# A nanobody against an NLP/P60 protein, one substitution at a time

The surface this binder covers is largely nonpolar. One side is a helix presenting Leu15, Tyr18, Ile19, Gln22 and Leu23. The other is made of strands carrying Ile65, Trp73 and Leu84, with Pro48 in a loop nearby. It belongs to an NLP/P60 protein from Frankiaceae, a family best known for enzymes that cut bacterial cell-wall peptides.

The target sequence: MWGAEGPRAFDCSGLVRYIYKQLGRSIPRVSNAQYGASQKIPKNAKQPGDLIFFGRPGSIHHVGIYAGNGMMWAAPHSGAVVRLQKVYTNNYLVGRIR

The binder is a nanobody, numbered here straight along its chain rather than by an antibody scheme. Its starting sequence: DVQLVESGGGLVQPGGSLRLSCAASESISNVLYMAWYRQGPGEQRELVAVIFVSGITGYADSVKGRFTISRDNAKNMVYLLMSNLRPEDTAVYYCNRVDKDPWGQGTQVTVSS

Modelled complex:
């Protein structure tokens, strides 16, 4: 279930932060700052593992992990489980954590 | 590149269970995620389950509640426990990283009916 940064529950940006912490990467807690800290990737160069940020710079409201073939792994809201979903809009930016 | 060897497939009846195994040639403890894919006859390979480096799991809707992905980092193994199998689950199953490892030979699962 999602709703916090801890191992039992996450929102979308908490999921991303928790996963990258296990790789030894410290990234911001909120999605807007996560976009700011990421390498900016053109939409047509996205690869599985890249982050999909929904919204505009300064107004990012959701993040998922690109899974390839137009799909992503995401927790669509606090308390939700991680699901394989379509990238449901063209209004997104792509970032990569190194 | 990590070499990946899938095993554990076979012929099962509808409603049956199988446990697939994926042996990795190198440590998987620092890989962003491992995933299971499947490819049915005449179909494209599709993602069915993921396990992230953190242990968090995710599933395609078609298998949620029936399949369970797990990992054993000490053994460099990833598993897929499949329950309540249906004829549409018939496919060759592959494991892979999020990155571009070579695909293994896969393991055939056939649900008879």
């Amino acid at each position: 279930m999602w709703g916090a940064e801890g191992p039992r529950a996450f929102d979308c940006s908490g999921l991303v932060r928790y996963i990258y912490k296990q790789l030894g990467r410290s990234i911001p807690r909120v999605s807007n700052a996560q976009y700011g800290a990421s390498q900016k990737i053109p939409k047509n160069a996205k690869q599985p593992g890249d982050l999909i940020f929904f919204g505009r710079p300064g107004s990012i409201h959701h993040v998922g992990i690109y899974a390839g073939n137009g799909m992503m792994w995401a927790a669509p809201h606090s308390g939700a489980v991680v699901r394989l979903q379509k990238v449901y809009t063209n209004n997104y930016l792509v970032g990569r954590i190194r | 590149d990590v070499q990946l060897v899938e095993s554990g497939g076979g012929l099962v009846q509808p409603g049956g269970s199988l446990r697939l195994s994926c042996a990795a040639s190198e440590s998987i403890s620092n890989v962003l995620y491992m995933a299971w894919y499947r490819q049915g006859p005449g179909e494209q390979r599709e993602l069915v389950a993921v396990i992230f480096v953190s242990g968090i799991t995710g599933y395609a809707d078609s298998v949620k509640g029936r399949f369970t992905i797990s990992r054993d980092n000490a053994k460099n193994m990833v598993y897929l426990l499949m329950s309540n199998l249906r004829p549409e689950d018939t496919a060759v199953y592959y494991c892979n990283r999020v990155d571009k490892d070579p695909w293994g030979q896969g393991t055939q699962v056939t649900v008879s009916s």

In the starting design, CDR2 supplies much of the contact. Phe52, Val53 and Ile56 lie against the helix, and Phe52 also reaches the target's Ile65 and Trp73. Leu32 in CDR1, Leu47 in the framework and Val98 in CDR3 add nonpolar contacts around them.

Structures and outcomes alike are computed, and no experiment has confirmed them. Each mutant is built from the current lead, the best design so far, and replaces it only if it is predicted to be better.

## 1. Thr57 to Ile and Gly58 to Tyr

Would swapping the starting design for the mutant with Thr57 to Ile and Gly58 to Tyr, both in CDR2, improve predicted binding? No, it is a predicted setback, and the starting design stays the lead. Tyr58 gains contact with the target's Trp73 and Leu84, where Gly58 only grazed Trp73 and Val82. Ile57 loses Thr57's light touch on Val82. Elsewhere, Leu32 lets go of Leu23, and Leu47 of Ala67 and Leu84. The bulky tyrosine may disturb its neighbors, though the pair cannot be separated.

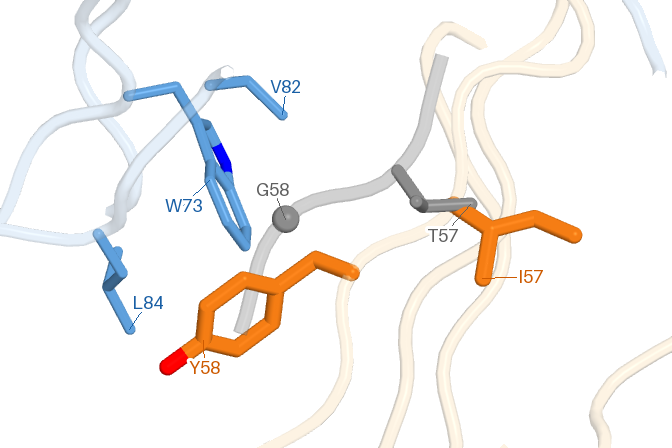
Thr57 to Ile and Gly58 to Tyr, with old side chains in gray, new ones in orange and the target's Trp73, Val82 and Leu84 in blue. Each close-up shows one of several predicted models, with close polar atoms joined by dashes; the text follows the consensus of the predictions, so the two can differ.

## 2. Ser54 to Gly and Tyr59 to Leu

Do Ser54 to Gly and Tyr59 to Leu, again in CDR2, reduce the binder's affinity for the target? No, predicted affinity increases, and both substitutions are carried forward. Yet the contacts look thinner. Ser54 sat against the target's Tyr18 and Ile19, while Gly54 only skims Tyr18 and Gln22. Tyr59 shared a backbone-to-backbone hydrogen bond with Leu84, while Leu59 has just light contact with Trp73, Val82, Arg83 and Leu84. These contacts do not explain the gain, nor show which substitution brings it.

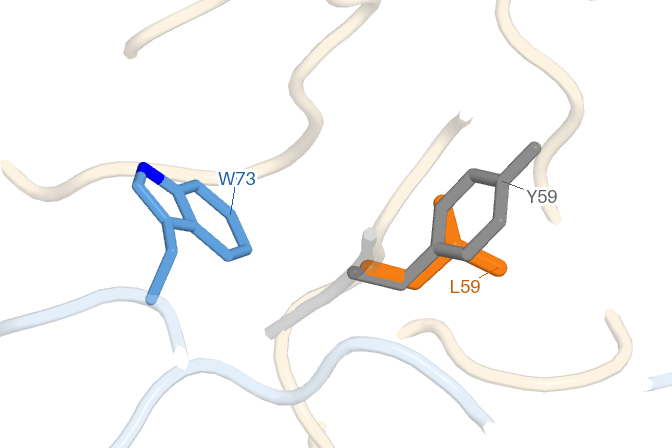
Tyr59 to Leu, beside the target's Trp73.

## 3. Tyr33 to Trp and Asp99 to Arg

Would a mutant with Tyr33 to Trp in CDR1 and Asp99 to Arg in CDR3 bind less well than the current lead? No, it is predicted to bind better, and it becomes the lead. Tyr33 met only the target's Trp73. Trp33 also reaches Pro48, Gly49, Ile65 and Ala67, a nonpolar setting that plausibly suits its large aromatic side chain. Asp99 had no steady contact. Arg99 lies against Gln47, hydrogen-bonds through its side chain to the backbone of Pro48 and forms a salt bridge with Asp50, though it also sits near the like-charged Arg96. Credit for the gain remains shared.

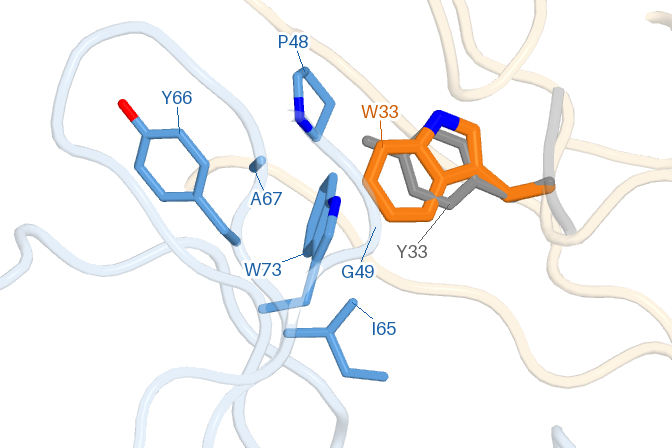
Tyr33 to Trp, with the target's Pro48, Gly49, Ile65, Tyr66, Ala67 and Trp73.

## 4. Lys100 to Gly

Would swapping the current lead for the Lys100 to Gly mutant, changed next to Arg99 in CDR3, improve predicted binding? Yes, it is a predicted improvement, and Gly100 is carried forward. Neither lysine nor glycine has a steady contact with the target, so any effect must be indirect. Arg99 gains contact with Pro48 and keeps its hydrogen bond there, but gives up its salt bridge with Asp50 and its closeness to Arg96. That mixture of gains and losses offers no clear explanation.

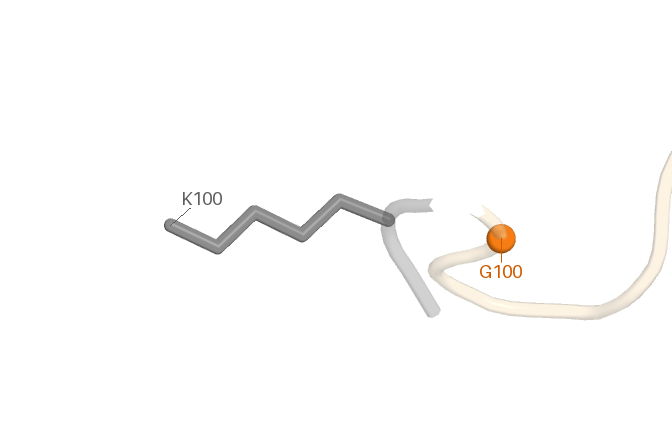
Lys100 to Gly, where no target residue is close enough to be drawn.

## 5. Leu32 to Arg and Val50 to Ala

Do Leu32 to Arg in CDR1 and Val50 to Ala in CDR2 reduce the binder's affinity for the target? Yes, predicted affinity decreases, and the lead is unchanged. Leu32 rested against the target's Tyr20, Leu23 and Gly49. Arg32 keeps only Gly49, adding a side-chain hydrogen bond to its backbone. Ala50 still meets Trp73, as Val50 did. Nearby, Phe52 trades Ile65 for Val82, and Leu47 loses Ala67. A charged side chain may be a poor replacement for leucine beside Leu23, but Val50 to Ala could also contribute.

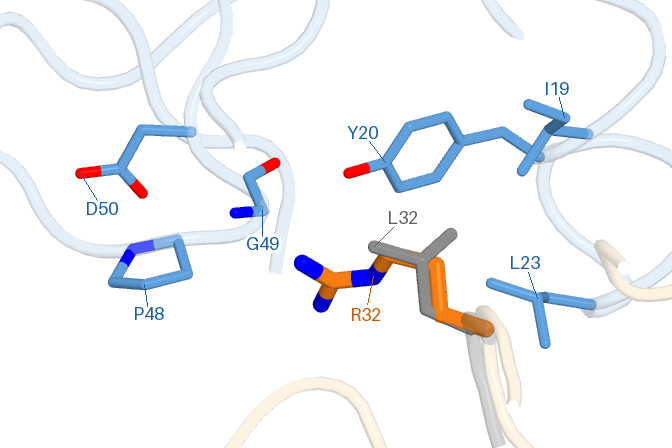
Leu32 to Arg, near the target's Ile19, Tyr20, Leu23, Pro48, Gly49 and Asp50.

## 6. Gly54 to Asn

Would the Gly54 to Asn mutant, changed in CDR2 beside the target's helix, bind less well than the current lead? Yes, less well, by prediction, so Gly54 stays. The contacts alone would suggest otherwise: Gly54 has only a faint touch on Tyr18 and Gln22, whereas Asn54 settles against Ile19 and Gln22. More contact is not always better contact. One possible reason is that this spot has little room for a larger side chain.

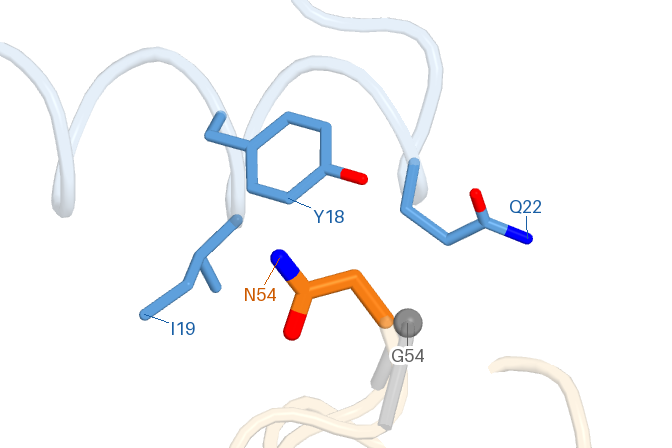
Gly54 to Asn, beside the target's Tyr18, Ile19 and Gln22.

## 7. Val53 to Phe

Would swapping the current lead for the Val53 to Phe mutant, also changed in CDR2, improve predicted binding? No, it is a large predicted setback, and Val53 stays. Valine touches three residues of the target's helix: Ile19, Gln22 and Leu23. Phenylalanine keeps Gln22 and Leu23 but loses Ile19. The substitution stands alone, so the predicted fall belongs to it. Phenylalanine is nonpolar too, so its greater size is the likelier problem.

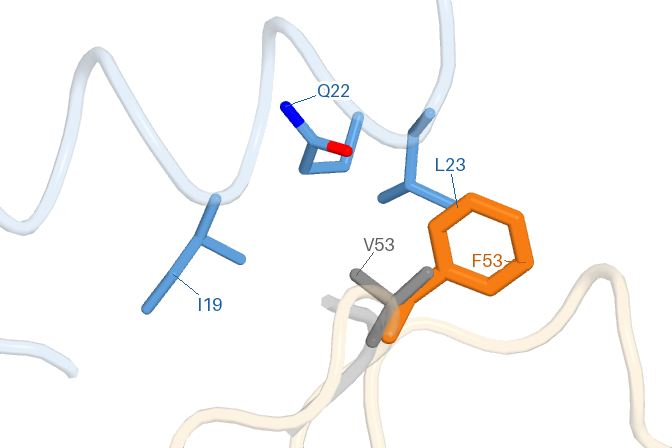
Val53 to Phe, facing the target's Ile19, Gln22 and Leu23.

## 8. Val53 to Leu and Leu59 to Met

Do Val53 to Leu and Leu59 to Met, both in CDR2, reduce the binder's affinity for the target? Yes, predicted affinity falls sharply, and neither is kept. Leu53 loses the target's Ile19 while holding Gln22 and Leu23. In the current lead, Leu59 lies against Val81 and shares backbone hydrogen bonds with Val82 and Leu84. Met59 keeps those bonds but loses Val81. Leu32 also shifts, gaining Ile19 and losing Leu23 and Gly49, while Arg99 regains its salt bridge with Asp50 and its closeness to Arg96. The extra size at position 53 may hurt, but this pair cannot settle it.

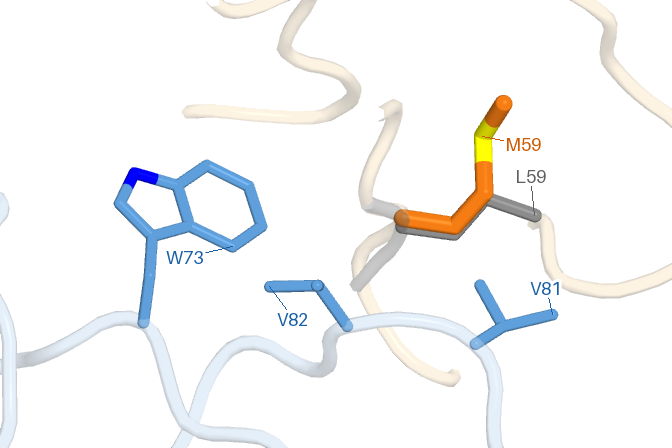
Leu59 to Met, near the target's Trp73, Val81 and Val82.

## 9. Leu32 to Ser and Gly58 to Glu

Would a mutant with Leu32 to Ser in CDR1 and Gly58 to Glu in CDR2 bind less well than the current lead? Yes, far less well, by prediction, and the lead stands. Leu32 normally meets the target's Tyr20, Leu23 and Gly49, and Gly58 lightly touches Trp73, Val81 and Val82. The model places neither new side chain reliably, so there are no new contacts to compare. Small, polar serine may be a weak substitute for leucine on this nonpolar patch, but the glutamate could matter as much.

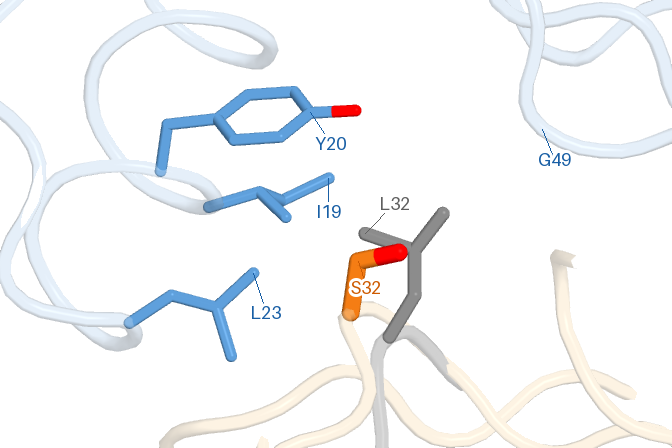
Leu32 to Ser, near the target's Ile19, Tyr20, Leu23 and Gly49.

## 10. Gly54 to Leu and Leu59 to Ile

Would swapping the current lead for the mutant with Gly54 to Leu and Leu59 to Ile, both in CDR2, improve predicted binding? No, it is a large predicted setback, and both original residues stay. Leu54 rests against the target's Gln22, which Gly54 merely grazed along with Tyr18. Ile59 loses Val81 and both backbone hydrogen bonds, to Val82 and Leu84, leaving slight contact with Trp73 and Val82. Those lost bonds may contribute, but the bulkier residue at 54 is an equally open suspect.

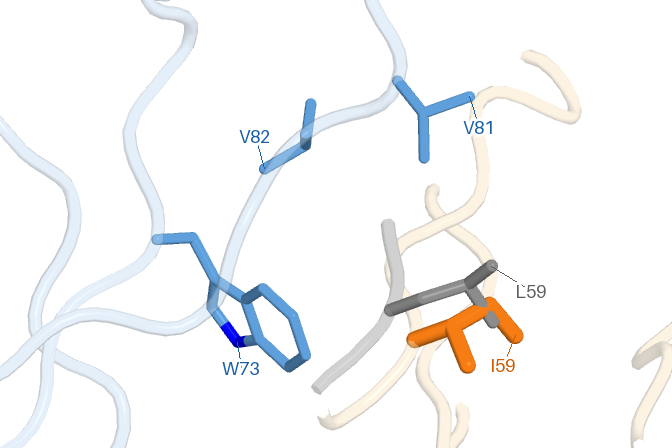
Leu59 to Ile, near the target's Trp73, Val81 and Val82.

## 11. Leu32 to Ile and Val53 to Met

Do Leu32 to Ile in CDR1 and Val53 to Met in CDR2 reduce the binder's affinity for the target? Yes, predicted affinity drops heavily, and the lead is unchanged. Ile32 keeps the target's Tyr20 and Leu23 but loses Gly49. Met53 keeps Gln22 and Leu23 but loses Ile19. Leu59 also gives up its backbone hydrogen bond with Leu84, while Arg99 regains the salt bridge with Asp50, again close to Arg96. Methionine is larger than valine, which may explain part of the fall, though the two substitutions arrive together.

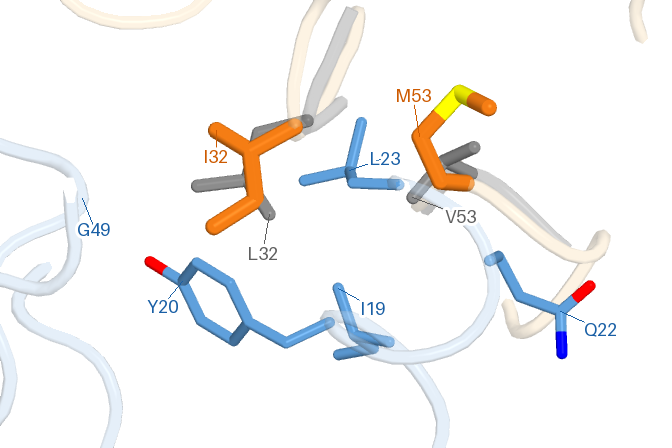
Leu32 to Ile and Val53 to Met, facing the target's Ile19, Tyr20, Gln22, Leu23 and Gly49.

## 12. Trp33 to Glu and Gly58 to Trp

Would a mutant with Trp33 to Glu in CDR1 and Gly58 to Trp in CDR2 bind less well than the current lead? Yes, far less well, by prediction, and Trp33 and Gly58 remain. Trp33 lies against the target's Pro48, Gly49, Ile65, Ala67 and Trp73. Glu33 replaces all that with one hydrogen bond to Trp73. Trp58 gains Trp73 and Leu84, and Ile56 gains Val82, but Leu32 loses Leu23 and Leu47 loses Ala67 and Leu84. A charged side chain plausibly suits this nonpolar surface badly, though Trp58 may share the blame.

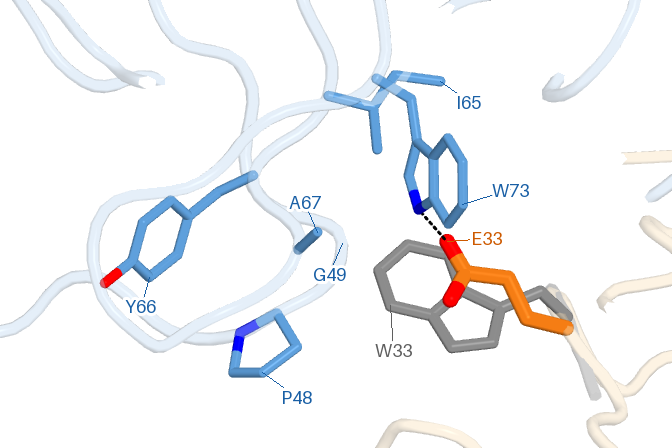
Trp33 to Glu, among the target's Pro48, Gly49, Ile65, Tyr66, Ala67 and Trp73.

## 13. Phe52 to Leu and Val53 to Thr

Would swapping the current lead for the mutant with Phe52 to Leu and Val53 to Thr, neighbors in CDR2, improve predicted binding? No, it is a large predicted setback, and neither is kept. Phe52 bridges the target's helix and strands by touching Ile19, Ile65 and Trp73, while Val53 meets Ile19, Gln22 and Leu23. Neither replacement is placed with confidence, so its contacts cannot be read. Losing an aromatic ring at 52 may matter, as may adding a polar group at 53.

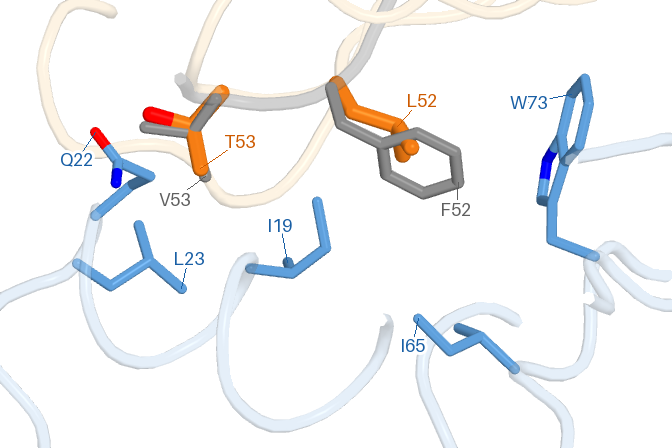
Phe52 to Leu and Val53 to Thr, near the target's Ile19, Gln22, Leu23, Ile65 and Trp73.

## 14. Val53 to Leu

Does Val53 to Leu, now on its own, reduce the binder's affinity for the target? Yes, predicted affinity again falls sharply, and Val53 stays. Leu53 keeps the target's Gln22 and Leu23 but loses Ile19. Leu32 picks up Ile19 and drops Gly49, and Arg99 regains its salt bridge with Asp50 near Arg96. The test shows that this substitution alone is enough for a large predicted loss, while leaving open what Leu59 to Met added in the earlier pair. Even a modest increase in size seems unwelcome here.

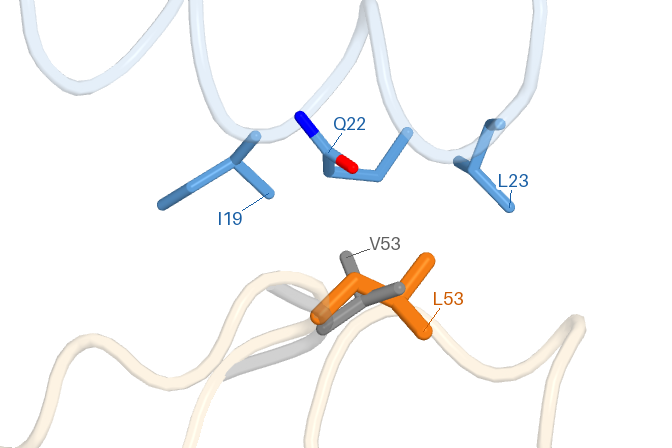
Val53 to Leu, facing the target's Ile19, Gln22 and Leu23.

## 15. Gly54 to His and Val98 to Phe

Would a mutant with Gly54 to His in CDR2 and Val98 to Phe in CDR3 bind less well than the current lead? Yes, far less well, by prediction, so both stay as they were. His54 gains a hydrogen bond to the target's Gln22 and lies against it. Phe98 exchanges Val98's contact with Pro48 for one with Gly49. Meanwhile Val53 loses Ile19, and Arg99 comes close to Arg96. The larger side chain at 54 may disturb the fit, but the pair leaves Phe98 equally in question.

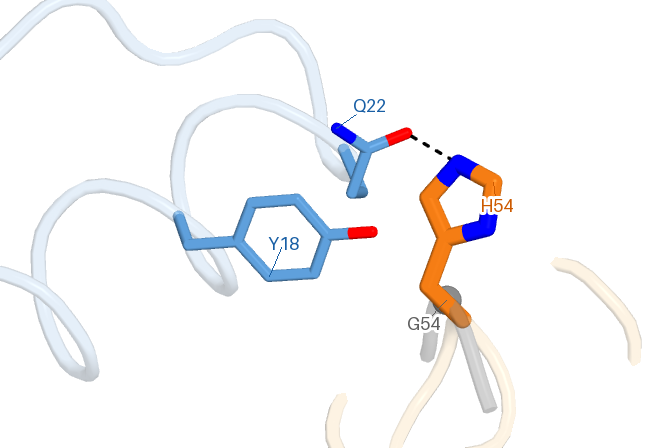
Gly54 to His, beside the target's Tyr18 and Gln22.

## 16. Val50 to Ser and Phe52 to Trp

Would swapping the current lead for the mutant with Val50 to Ser and Phe52 to Trp, both in CDR2, improve predicted binding? No, it is a large predicted setback, and the lead holds. The direct contacts survive: Ser50 still meets the target's Trp73, and Trp52 still meets Ile19, Ile65 and Trp73. The changes are around them. Leu32 trades Tyr20 for Ile19, Leu47 loses Ala67, Leu59 loses its backbone hydrogen bond with Leu84, and Arg99 regains Asp50 near Arg96. Tryptophan's extra bulk may cause some of this, but Ser50 cannot be excluded.

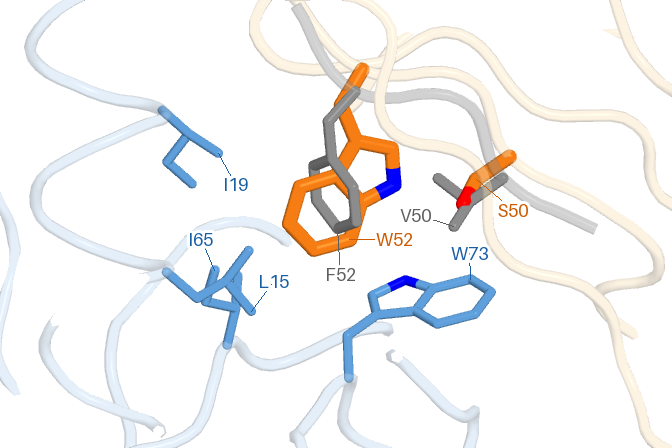
Val50 to Ser and Phe52 to Trp, near the target's Leu15, Ile19, Ile65 and Trp73.

## 17. Leu59 to Phe

Does Leu59 to Phe, at the strand-facing end of CDR2, reduce the binder's affinity for the target? No, predicted affinity holds about steady, and without a gain Leu59 is kept. Phe59 loses contact with the target's Val81 but retains the backbone hydrogen bonds with Val82 and Leu84. Both side chains are nonpolar, which may be why the exchange costs so little.

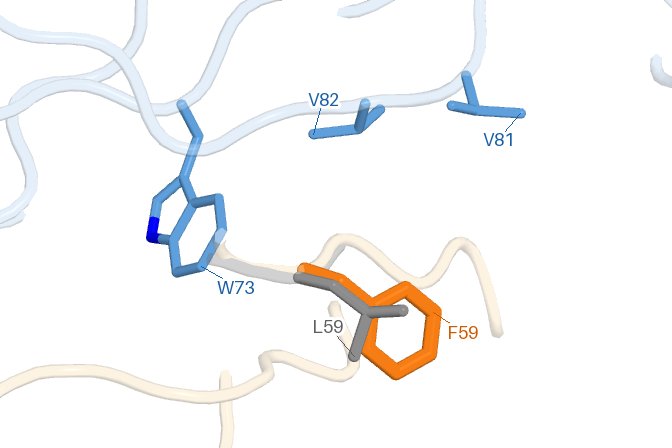
Leu59 to Phe, near the target's Trp73, Val81 and Val82.

## 18. Trp33 to Phe and Arg99 to Lys

Would a mutant with Trp33 to Phe in CDR1 and Arg99 to Lys in CDR3 bind less well than the current lead? Yes, far less well, by prediction, and both original residues stay. Phe33 makes only slight contact with the target's Pro48, Gly49, Ile65 and Tyr66. Lys99 has no steady contact, losing Gln47, Pro48 and the hydrogen bond to Pro48's backbone. Both replacements keep the general character, aromatic or positive, so that alone appears insufficient. Phenylalanine's smaller surface may be part of the reason.

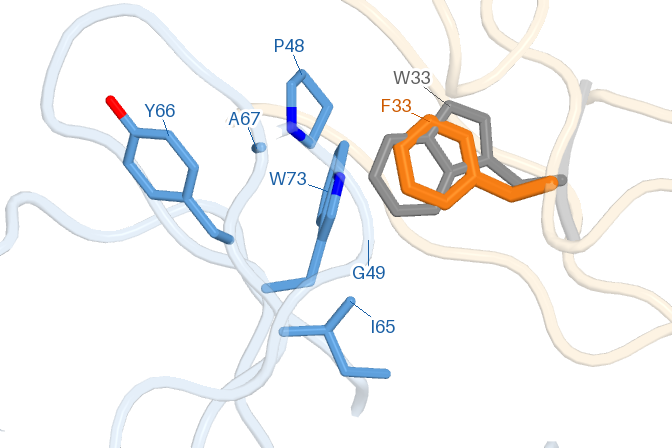
Trp33 to Phe, among the target's Pro48, Gly49, Ile65, Tyr66, Ala67 and Trp73.

## 19. Thr57 to Val and Leu59 to Phe

Would swapping the current lead for the mutant with Thr57 to Val and Leu59 to Phe, both in CDR2, improve predicted binding? No, it is a lateral change by prediction, and neither substitution is adopted. Val57 keeps the backbone hydrogen bond with the target's Val82 that Thr57 makes. Phe59 keeps Val81 and the backbone bonds with Val82 and Leu84. With these contacts preserved, a level result is unsurprising.

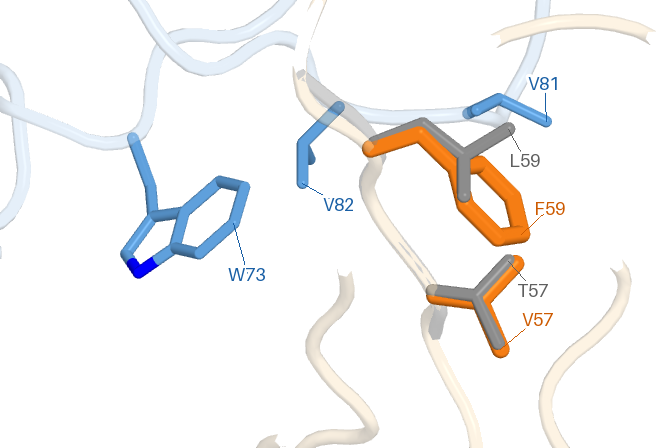
Thr57 to Val and Leu59 to Phe, near the target's Trp73, Val81 and Val82.

## The design that stands at the end

The best design is the mutant from the fourth trial. It carries Tyr33 to Trp, Ser54 to Gly, Tyr59 to Leu, Asp99 to Arg and Lys100 to Gly, and is predicted to be far better than the start. Its sequence: DVQLVESGGGLVQPGGSLRLSCAASESISNVLWMAWYRQGPGEQRELVAVIFVGGITGLADSVKGRFTISRDNAKNMVYLLMSNLRPEDTAVYYCNRVRGDPWGQGTQVTVSS

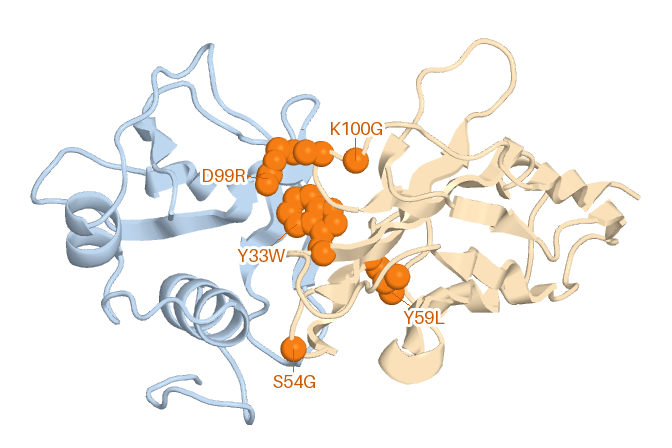
The whole final complex, with the target in pale blue, the binder in pale orange and the side chains that differ from the start as orange spheres.

## What this target wants from a binder

The predictions favor a nonpolar binder surface shaped closely to the target's helix and strands. Val53 gives the clearest lesson. Facing Ile19, Gln22 and Leu23, it should stay compact and nonpolar, since phenylalanine and leucine are each predicted to be much worse on their own. Beside it, glycine is favored at 54: asparagine alone is predicted to weaken binding, and larger leucine and histidine fare badly in pairs.

At position 33, a large aromatic side chain is favored against Pro48, Gly49, Ile65, Ala67 and Trp73, and tryptophan is the best seen. Leucine at 32 and phenylalanine at 52 also look worth keeping, although every test of them came in a pair. The same doubt applies to arginine at 99, which reaches Gln47 and Pro48, and to glycine at 58, where tyrosine, glutamate and tryptophan all appeared in losing pairs. Glycine at 100 is favored by a test of its own, for reasons the contacts do not show.

Position 59 is more forgiving: leucine and phenylalanine are predicted to do about equally well, while methionine and isoleucine appeared only in losing pairs. Valine at 57 also seems tolerable. Leu47 and Ile56 were never varied, so their value is inferred from contacts alone.

What to avoid is extra bulk at 53 and 54 and, more tentatively, charge at 32 and 33. A new contact is not a gain in itself: several mutants add one and are still predicted to bind less well.